Substitutions in a minibinder against an HxlR family regulator

The target is a DNA-binding HxlR family transcriptional regulator from Methanococcus voltae.

Target sequence: MIKLLARKNVRKILDILEQEKELYFREISKNTGINTGNLSEDLNKLYYKGLVSKRSEDIEKNLPKVYYSITDLGKDALSIYQDVDLLEQKCVGCGQLGLTDDSNDTFDGVINSRR

Starting minibinder sequence: SNKRRRYRRQLKRIARYAYREYGRDPAEVDRMSDDEILDVVINFALLQPSKYTRAIFRLTDLFLAEQ

Predicted starting complex, target first:
């Protein structure tokens, strides 16, 4: 699970599917800028883990279009990213001057007090 | 461009194959727009994964990049 959520494009895919009720494959590619090869790989992994669902059209005339939706489990995964954002906001307060050290919170006296 | 025409020809070949596999008339592909051909090829690759799936998506990405 965590390795899947850490993949480059996974958050973008879940975000657009949460914003839209249902999207056709190429709509996801166009809205996210993810190429079709990388998108197909990530959607397949998300589907296998139950974070997205697939629906095929019931049209007999053509190959059915495949539509994707976020599941309740996928929405739970988005809350994990929100918690990561909060954690990184705490870290960013330490790095505003180009510093990577996060424990030196009193040097300038104007940064937010976090111990 | 010559690359765009080559990629389109390859996409049409895949789309005709996909239509045959689903019991459809492959001649319908000859009347399709580029968007319709891409939809057929992409949907086929999503519905019928194979050892060629990665190469098919690469072809769609190459074609789209030549616009």
């Amino acid at each position: 699970m965590i390795k899947l959520l850490a993949r480059k494009n996974v958050r973008k895919i879940l975000d657009i599917l949460e914003q839209e009720k249902e999207l056709y494959f190429r709509e996801i590619s166009k809205n996210t800028g993810i190429n079709t090869g990388n998108l197909s790989e990530d959607l397949n992994k998300l589907y296998y883990k139950g974070l997205v669902s697939k629906r095929s059209e019931d049209i007999e005339k053509n190959l059915p279009k495949v539509y994707y939706s976020i599941t309740d489990l996928g929405k739970d995964a988005l809350s994990i990213y929100q918690d990561v954002d909060l954690l990184e906001q705490k870290c960013v307060g330490c790095g505003q001057l180009g510093l990577t050290d996060d424990s030196n919170d009193t040097f300038d006296g104007v940064i937010n007090s976090r111990r | 461009s010559n690359k765009r025409r080559r990629y389109r020809r390859q996409l049409k070949r895949i789309a005709r194959y996909a239509y045959r596999e689903y019991g459809r008339d492959p001649a319908e592909v000859d009347r399709m727009s580029d968007d319709e051909i891409l939809d057929v090829v992409i949907n086929f690759a999503l519905l019928q994964p194979s050892k060629y799936t990665r190469a098919i998506f690469r072809l769609t990405d190459l074609f789209l990049a030549e616009q």

Nothing here has been measured: every structure and every effect on binding is a model's prediction.

The first variant is p.Arg24Ala + p.Leu47Trp + p.Asp61Glu. In the starting binder, loop residue Arg24 hydrogen-bonds to target Asn62 and the backbone of target Lys61. Leu47, in helix 3, rests on target Pro64 and Val66, while Asp61, in helix 4, hydrogen-bonds to target Thr36 and Gly37. Predicted binding is greatly reduced, and the model cannot place the binder reliably. Lost hydrogen bonds or crowding by tryptophan could be responsible, but the three effects cannot be separated.

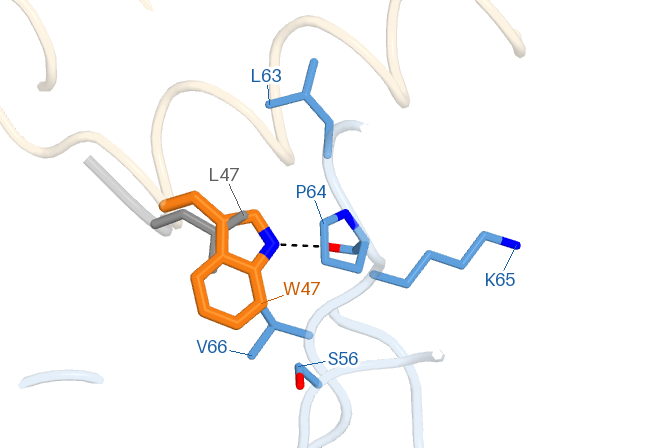
The p.Leu47Trp site beside target Ser56 and Leu63 to Val66, with the old side chain gray, the new one orange and target residues blue. Dashes in these pictures mark polar contacts in a single prediction; the description keeps to bonds found in a majority of the models.

Again from the starting design comes p.Ala18Asp + p.Leu38Asp + p.Leu64Val. Leu38, in helix 3, lies against target Arg26. Ala18, in helix 1, only grazes target Leu63, as Leu64, in helix 4, does target Arg26 and Thr36. The result is a large predicted loss, with no dependable complex to inspect. Two new carboxylates at formerly nonpolar positions may disturb the binder's helices.

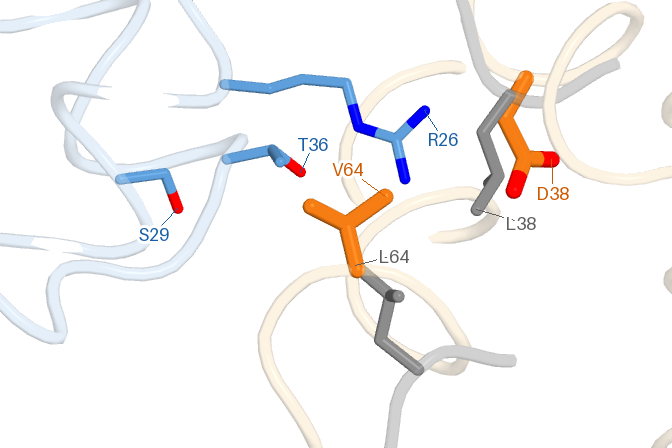
Substitutions p.Leu64Val and p.Leu38Asp near target Arg26, Ser29 and Thr36.

The single substitution p.Asp61Leu replaces a carboxylate that sits against target Asn35 and hydrogen-bonds to the target's Thr36 side chain and Thr36 and Gly37 backbone. By the model, this variant is far less likely to bind, and its position on the target is uncertain. Aspartate is well suited to accepting hydrogen bonds from backbone amides exposed at the start of a helix. Leucine cannot do this, so the substitution probably removes an anchor.

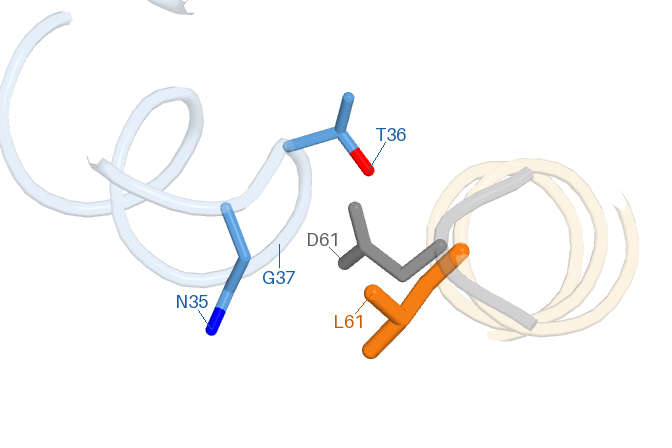
The p.Asp61Leu site with target Asn35, Thr36 and Gly37.

In p.Ile42Leu + p.Phe57Lys, both original residues touch target Phe25. Ile42, in helix 3, also meets target Arg26, and Phe57, in helix 4, covers target Thr36, Gly37 and Ser40. The variant comes out far behind in the prediction, and no trustworthy arrangement emerges. Putting a charge where an aromatic ring was packed is a plausible cause, although the altered branching at position 42 may contribute.

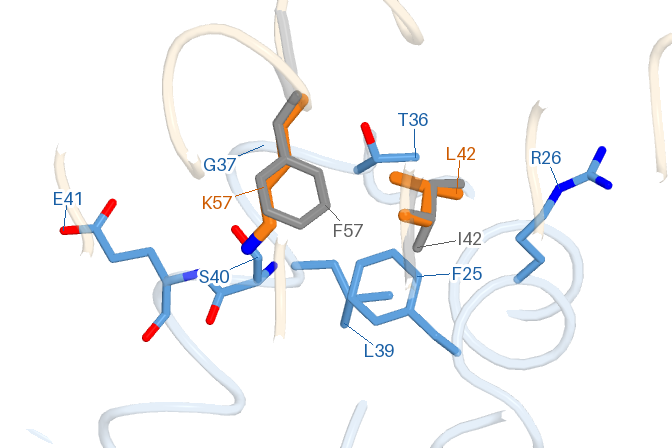
Substitutions p.Phe57Lys and p.Ile42Leu, laid onto the earlier design's pose, with target residues including Phe25, Arg26, Thr36 and Ser40.

Next, p.Asn43Tyr changes a helix 3 residue that hydrogen-bonds to target Tyr24 and touches target Lys65. Predicted binding is improved, making this the best design so far. Tyr43 hydrogen-bonds to the backbone of target Glu57 and lies among target Ile59, Pro64, Lys65 and Val66. Nearby, binder Arg24 gains a bond to the target's Ile59 backbone and loses the one to Asn62, while binder Glu36 takes over from Tyr22 and Val40 against target Leu63. Tyrosine probably suits this target loop because it offers both a broad packing surface and a polar tip.

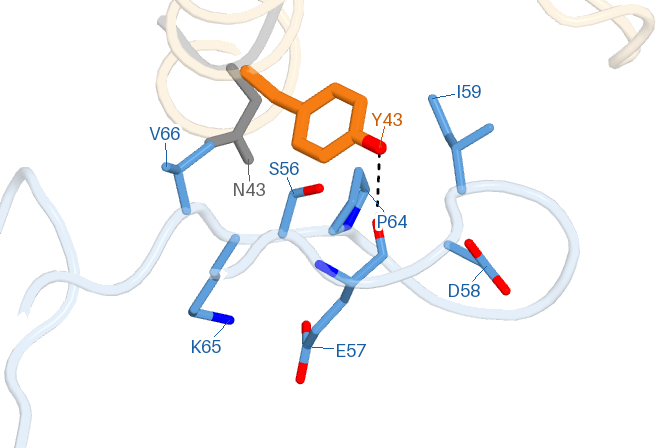
The p.Asn43Tyr site among target Ser56 to Ile59 and Pro64 to Val66.

With Tyr43 in place, p.Arg24Lys + p.Thr60Ile alters the arginine now bonded to target Ile59 and a helix 4 threonine resting on target Thr36. The pair brings a predicted gain and is carried forward. Lys24 hydrogen-bonds to the target backbone at both Ile59 and Lys61, and Ile60 keeps the contact with target Thr36. Either the added backbone bond or the larger nonpolar surface of isoleucine could account for the gain.

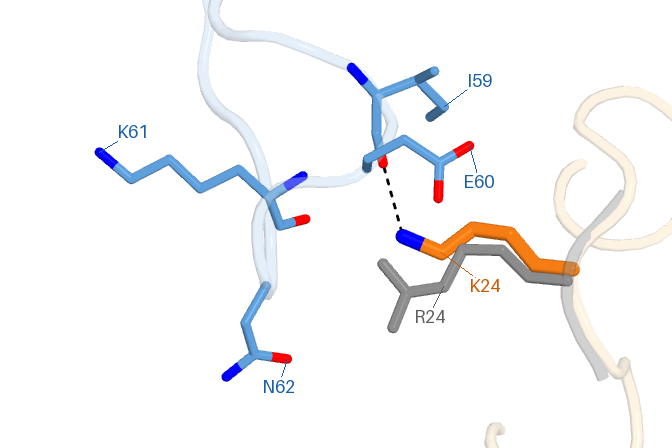
The p.Arg24Lys site beside target Ile59, Glu60, Lys61 and Asn62.

The variant p.Ile42Val + p.Leu64Tyr shortens the isoleucine lying on target Phe25 and Arg26 and enlarges a leucine that just reaches target Thr36. Together the substitutions are expected to hurt. Yet Val42 keeps both partners, and binder Tyr64 and Asp35 each gain a hydrogen bond with target Arg26. These contacts do not explain the loss, though valine may fill the space less well.

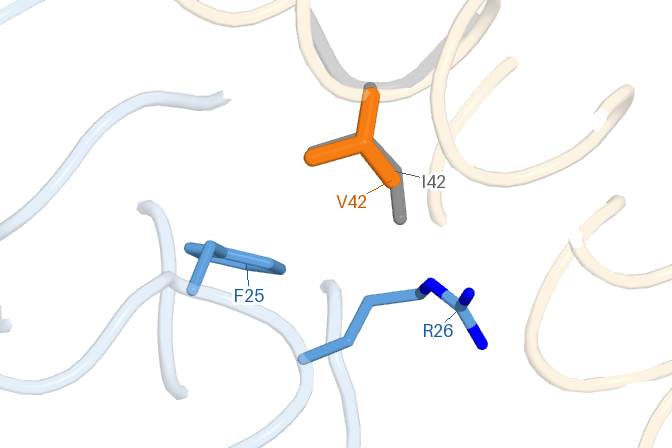
The p.Ile42Val site with target Phe25 and Arg26.

The substitution p.Lys51Pro falls in a binder loop, at a residue with no persistent target contact. Predicted binding is essentially unchanged, and the substitution is not kept. Proline also stays clear of the target, which probably explains the tolerance, although binder Lys24 loses its bond to target Lys61.

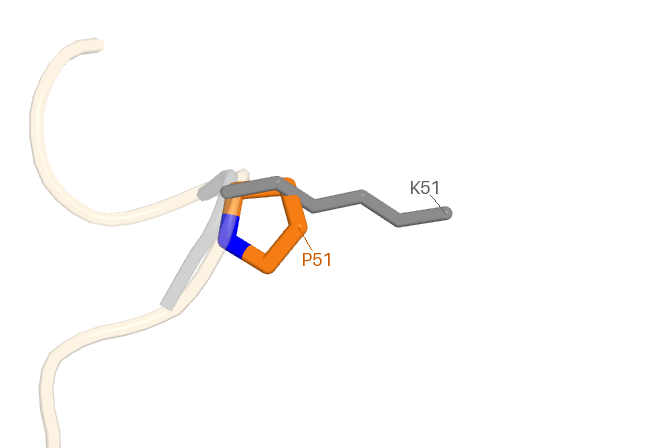
The p.Lys51Pro site, with no target residue near enough to draw.

In p.Tyr22Val + p.Leu46Val + p.Ile60Lys, three packing residues change. Tyr22, in helix 1, touches target Ile59; Leu46, in helix 3, spans target Phe25 and Val66; and Ile60 meets target Thr36. A large predicted loss follows. Both valines retain their partners, and some contacts appear, including a backbone bond from Val46 to target Lys54. However, Lys60 only skims the target, binder Phe57 leaves target Phe25, and the links from binder Lys24 to target Lys61 and binder Asp39 to target Lys65 disappear. The shorter side chains and new charge may together seat the binder less snugly.

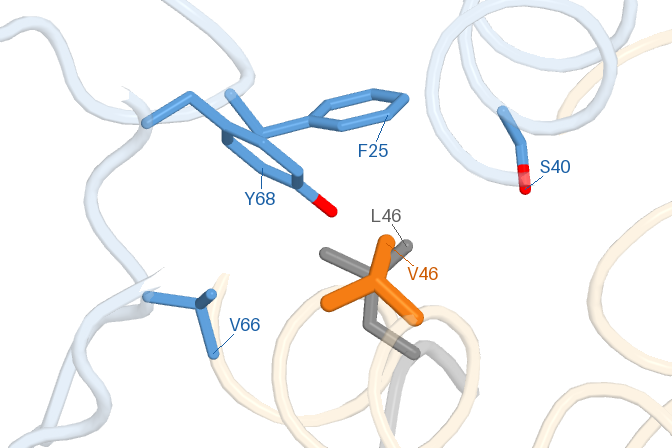
The p.Leu46Val site with target Phe25, Ser40, Val66 and Tyr68.

The variant p.Ile14Leu + p.Leu47Val + p.Gln48His changes Leu47, now lying on target Ser56 and Val66, along with a helix 1 residue and a loop residue that make no lasting target contact. It comes out ahead in the prediction and becomes the best design so far. Val47 only brushes the same target residues, while Leu14 and His48 remain off the interface. The contacts offer no clear reason for the gain, and no single substitution can be credited.

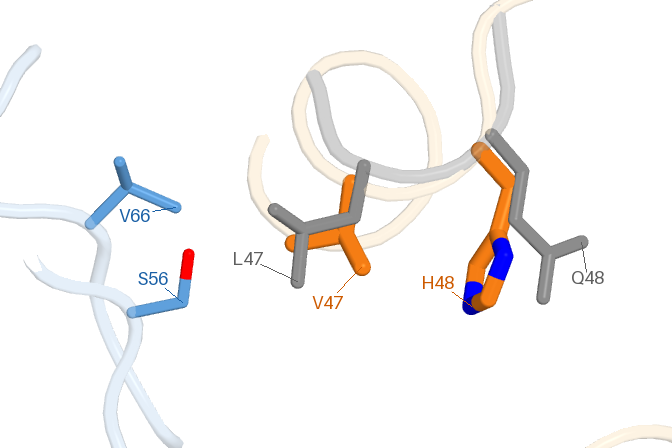
Substitutions p.Leu47Val and p.Gln48His with target Ser56 and Val66.

On this new background, p.Phe57Leu replaces the ring covering target Phe25, Thr36, Gly37 and Ser40. Predicted binding is reduced. Leu57 still touches target Thr36 and Gly37, with a backbone hydrogen bond to the former, but no longer reaches Phe25 or Ser40. Binder Ile60 also loses its contact with target Thr36. Being hydrophobic is apparently not enough here, since the patch seems to need the breadth of the ring.

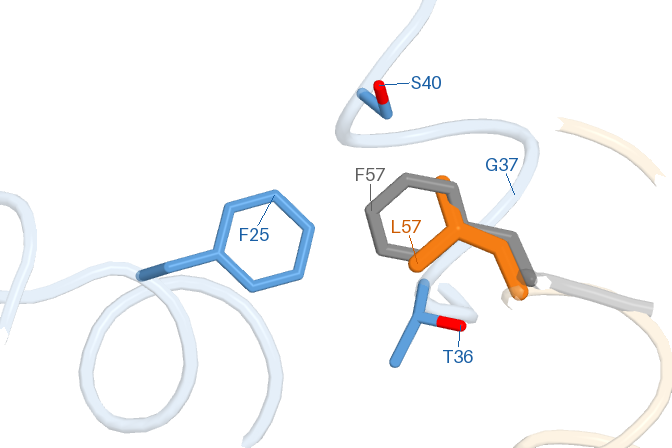
The p.Phe57Leu site with target Phe25, Thr36, Gly37 and Ser40.

The pair p.Tyr22Phe + p.Leu46Glu removes a hydroxyl from the ring beside target Ile59 and replaces the leucine on target Phe25 and Val66 with an acid. The model rates this variant less likely to bind. Both residues keep their neighbors, and Glu46 adds a hydrogen bond to target Tyr68, but binder Asp39 loses its salt bridge to target Lys65. The new bond may not repay the cost of taking a carboxylate out of water, although an effect of Phe22 cannot be excluded.

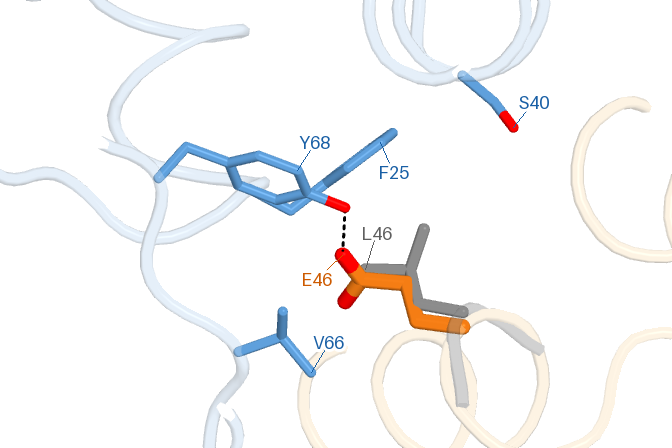
The p.Leu46Glu site with target Phe25, Ser40, Val66 and Tyr68.

In p.Tyr43Phe + p.Val47Leu, the tyrosine bonded to the target's Glu57 backbone gives up its hydroxyl, and the valine brushing target Ser56 and Val66 returns to leucine. The outcome is a predicted loss. Phe43 preserves the ring contacts and Leu47 makes fuller contact, but the Glu57 bond is gone, as is the salt bridge from binder Asp39 to target Lys65. This suggests that the hydroxyl matters, though the reversion at position 47 may share the responsibility.

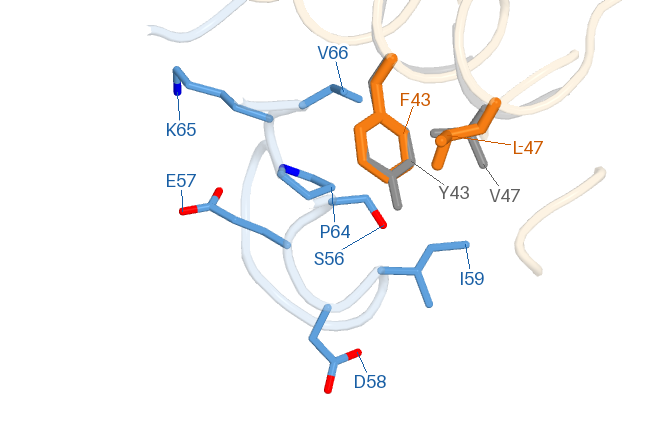
Substitutions p.Tyr43Phe and p.Val47Leu among target Ser56 to Ile59 and Pro64 to Val66.

The variant p.Tyr22Phe + p.Leu38Gly alters the ring on target Ile59 and removes the side chain lying against target Arg26. It falls behind the best design so far in the prediction. Phe22 holds its contact, whereas Gly38 has no steady partner and binder Ile42 also parts from target Arg26. Thinner packing around that arginine and glycine's tendency to weaken helices are plausible causes, but Phe22 is again not tested alone.

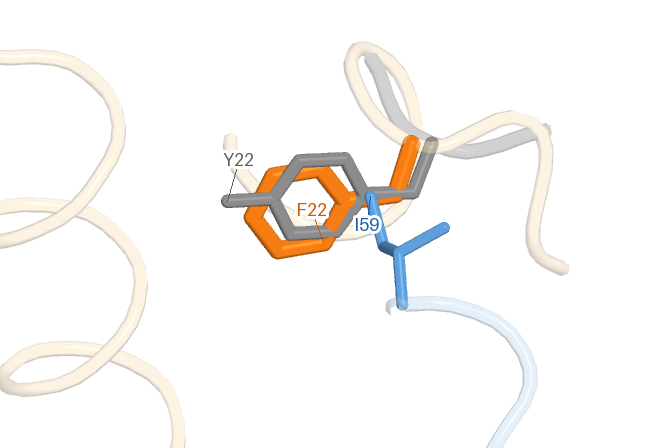
The p.Tyr22Phe site beside target Ile59.

The substitution p.Glu36Leu puts a nonpolar side chain at a helix 3 position that touches target Leu63. Predicted binding is sharply reduced. Leu36 meets target Pro64 instead, as does binder Val40, and binder Tyr43 gains contact with target Ser56. Meanwhile, binder Lys24 loses its bonds to the target backbone and binder Asp39 its salt bridge to target Lys65. The target loop appears to sit differently, trading polar links for packing, so a hydrophobic neighbor does not always call for a hydrophobic partner.

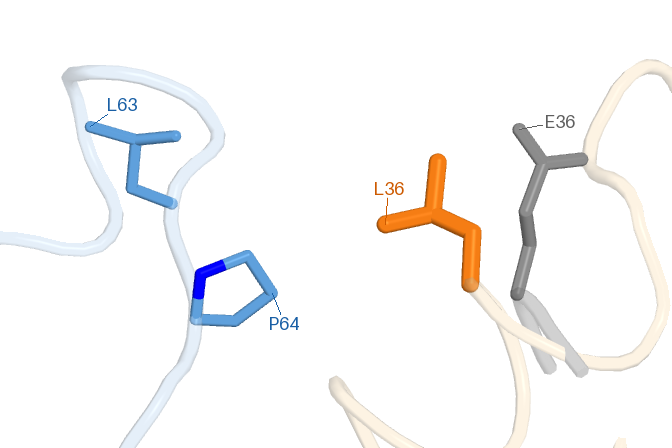
The p.Glu36Leu site with target Leu63 and Pro64.

Next is p.Leu38Met + p.Tyr43Asp + p.Leu64Lys. Leu38 rests on target Arg26, Tyr43 fits against the target loop around Ile59 and Pro64, and Leu64 grazes target Thr36. The combination is expected to hurt greatly. Asp43 hydrogen-bonds to target Tyr24 and touches target Leu63, abandoning the tyrosine's contacts. Met38 has no steady partner, and Lys64 makes only glancing contact. Binder Tyr22 shifts from target Ile59 to Leu63 and Pro64, and binder Lys24 loses its bond to Ile59. Removal of the ring may drive this rearrangement, though the variant does not isolate it.

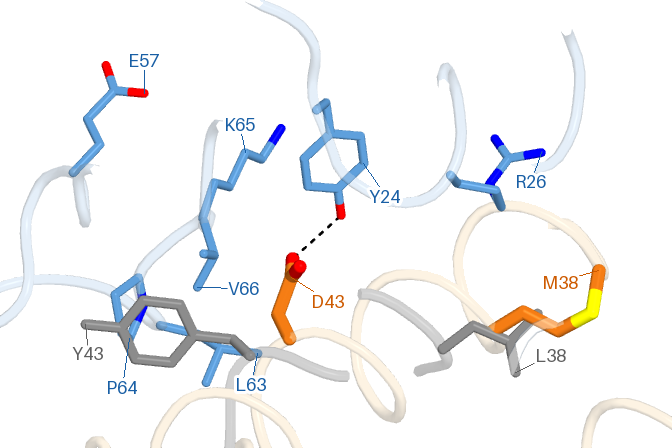
Substitutions p.Tyr43Asp and p.Leu38Met with target Tyr24, Arg26, Glu57 and Leu63 to Val66.

In p.Lys24Glu + p.Arg54Lys + p.Asp61Ser, the original Lys24 bonds to the target backbone at Ile59 and Lys61, and Asp61 does so at Thr36 and Gly37. Arg54, in helix 4, has no regular target partner. The predicted loss is large, and the model settles on no convincing complex. Glutamate cannot donate hydrogen bonds to backbone carbonyls, and serine lacks aspartate's charge and reach, so both attachment points may be weakened.

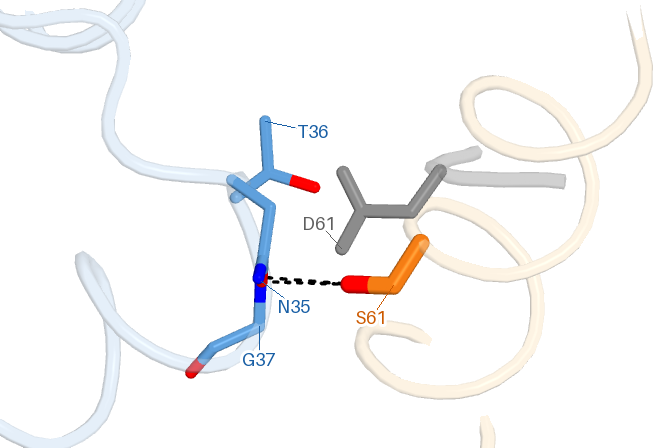
The p.Asp61Ser site with target Asn35, Thr36 and Gly37.

The variant p.Arg54Ile + p.Phe57Leu changes the same noncontacting arginine together with the ring on target Phe25, Thr36, Gly37 and Ser40. By the model, it is less likely to bind. Ile54 stays off the target, Leu57 again misses target Phe25 and Ser40, and binder Ile60 again leaves target Thr36. Since p.Phe57Leu alone behaves this way, the missing ring is the likely cause.

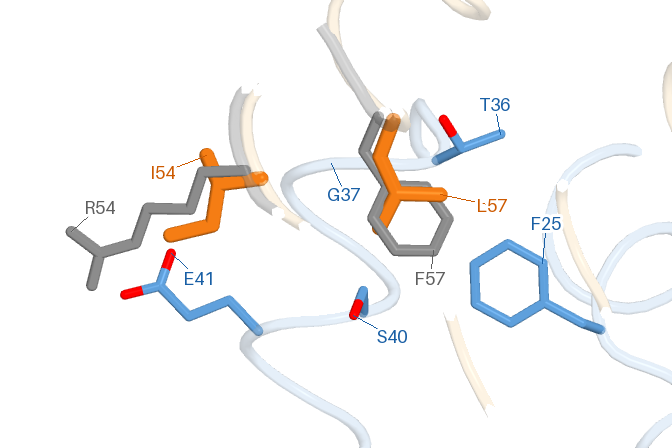
Substitutions p.Phe57Leu and p.Arg54Ile with target Phe25, Thr36, Gly37, Ser40 and Glu41.

The substitution p.Lys24Tyr replaces the amine bonded to the target's Ile59 and Lys61 backbone with a phenol. Predicted binding is reduced. The new tyrosine keeps the bond to Ile59 but not the one to Lys61. A flexible lysine with a charged tip is probably better able to bridge these carbonyls than a rigid ring bearing one hydroxyl.

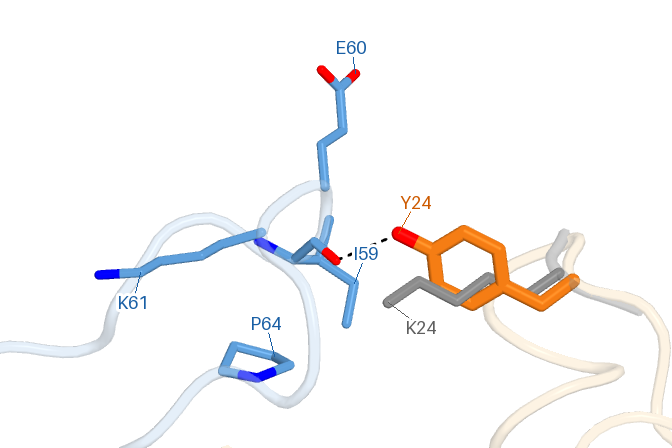
The p.Lys24Tyr site with target Ile59, Glu60, Lys61 and Pro64.

The best design overall carries p.Ile14Leu + p.Arg24Lys + p.Asn43Tyr + p.Leu47Val + p.Gln48His + p.Thr60Ile. Its predicted binding is greatly improved over the start, and its interface is modelled with confidence.

Final minibinder sequence: SNKRRRYRRQLKRLARYAYREYGKDPAEVDRMSDDEILDVVIYFALVHPSKYTRAIFRLIDLFLAEQ

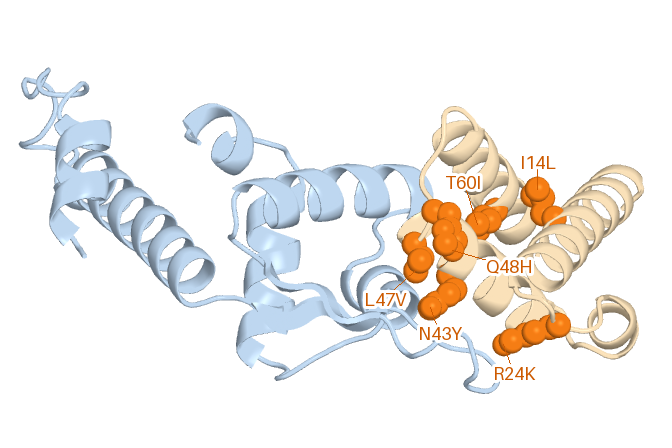
The whole final complex, with the target pale blue, the binder pale orange and side chains that differ from the start as orange spheres.

Against this target, the predictions favor a binder that combines hydrogen bonds to exposed backbone with close nonpolar packing. At target Thr36 and Gly37 they favor the short carboxylate of binder Asp61, as every variant replacing it suffers a large predicted loss. Beside it, binder position 57 does best with an aromatic ring that reaches target Phe25 and Ser40, accompanied by nonpolar Ile42, Leu46 and Ile60. Target Arg26 is met by packing from binder Leu38 and Ile42 and by salt bridges from binder Asp35 and Asp39, with Asp39 also pairing with target Lys65.

Along the target loop from Glu57 to Lys65, the predictions favor tyrosine at binder position 43, for its ring and probably its hydroxyl, and lysine at position 24 to bridge the backbone. Binder Tyr22 lies on target Ile59, and binder Glu36 is preferred to leucine beside target Leu63. The predictions argue most directly against leucine at binder positions 36, 57 and 61 and tyrosine at 24. With less certainty, because those substitutions come in combinations, they also discourage charges at the packing positions and smaller side chains at 38, 42 and 46.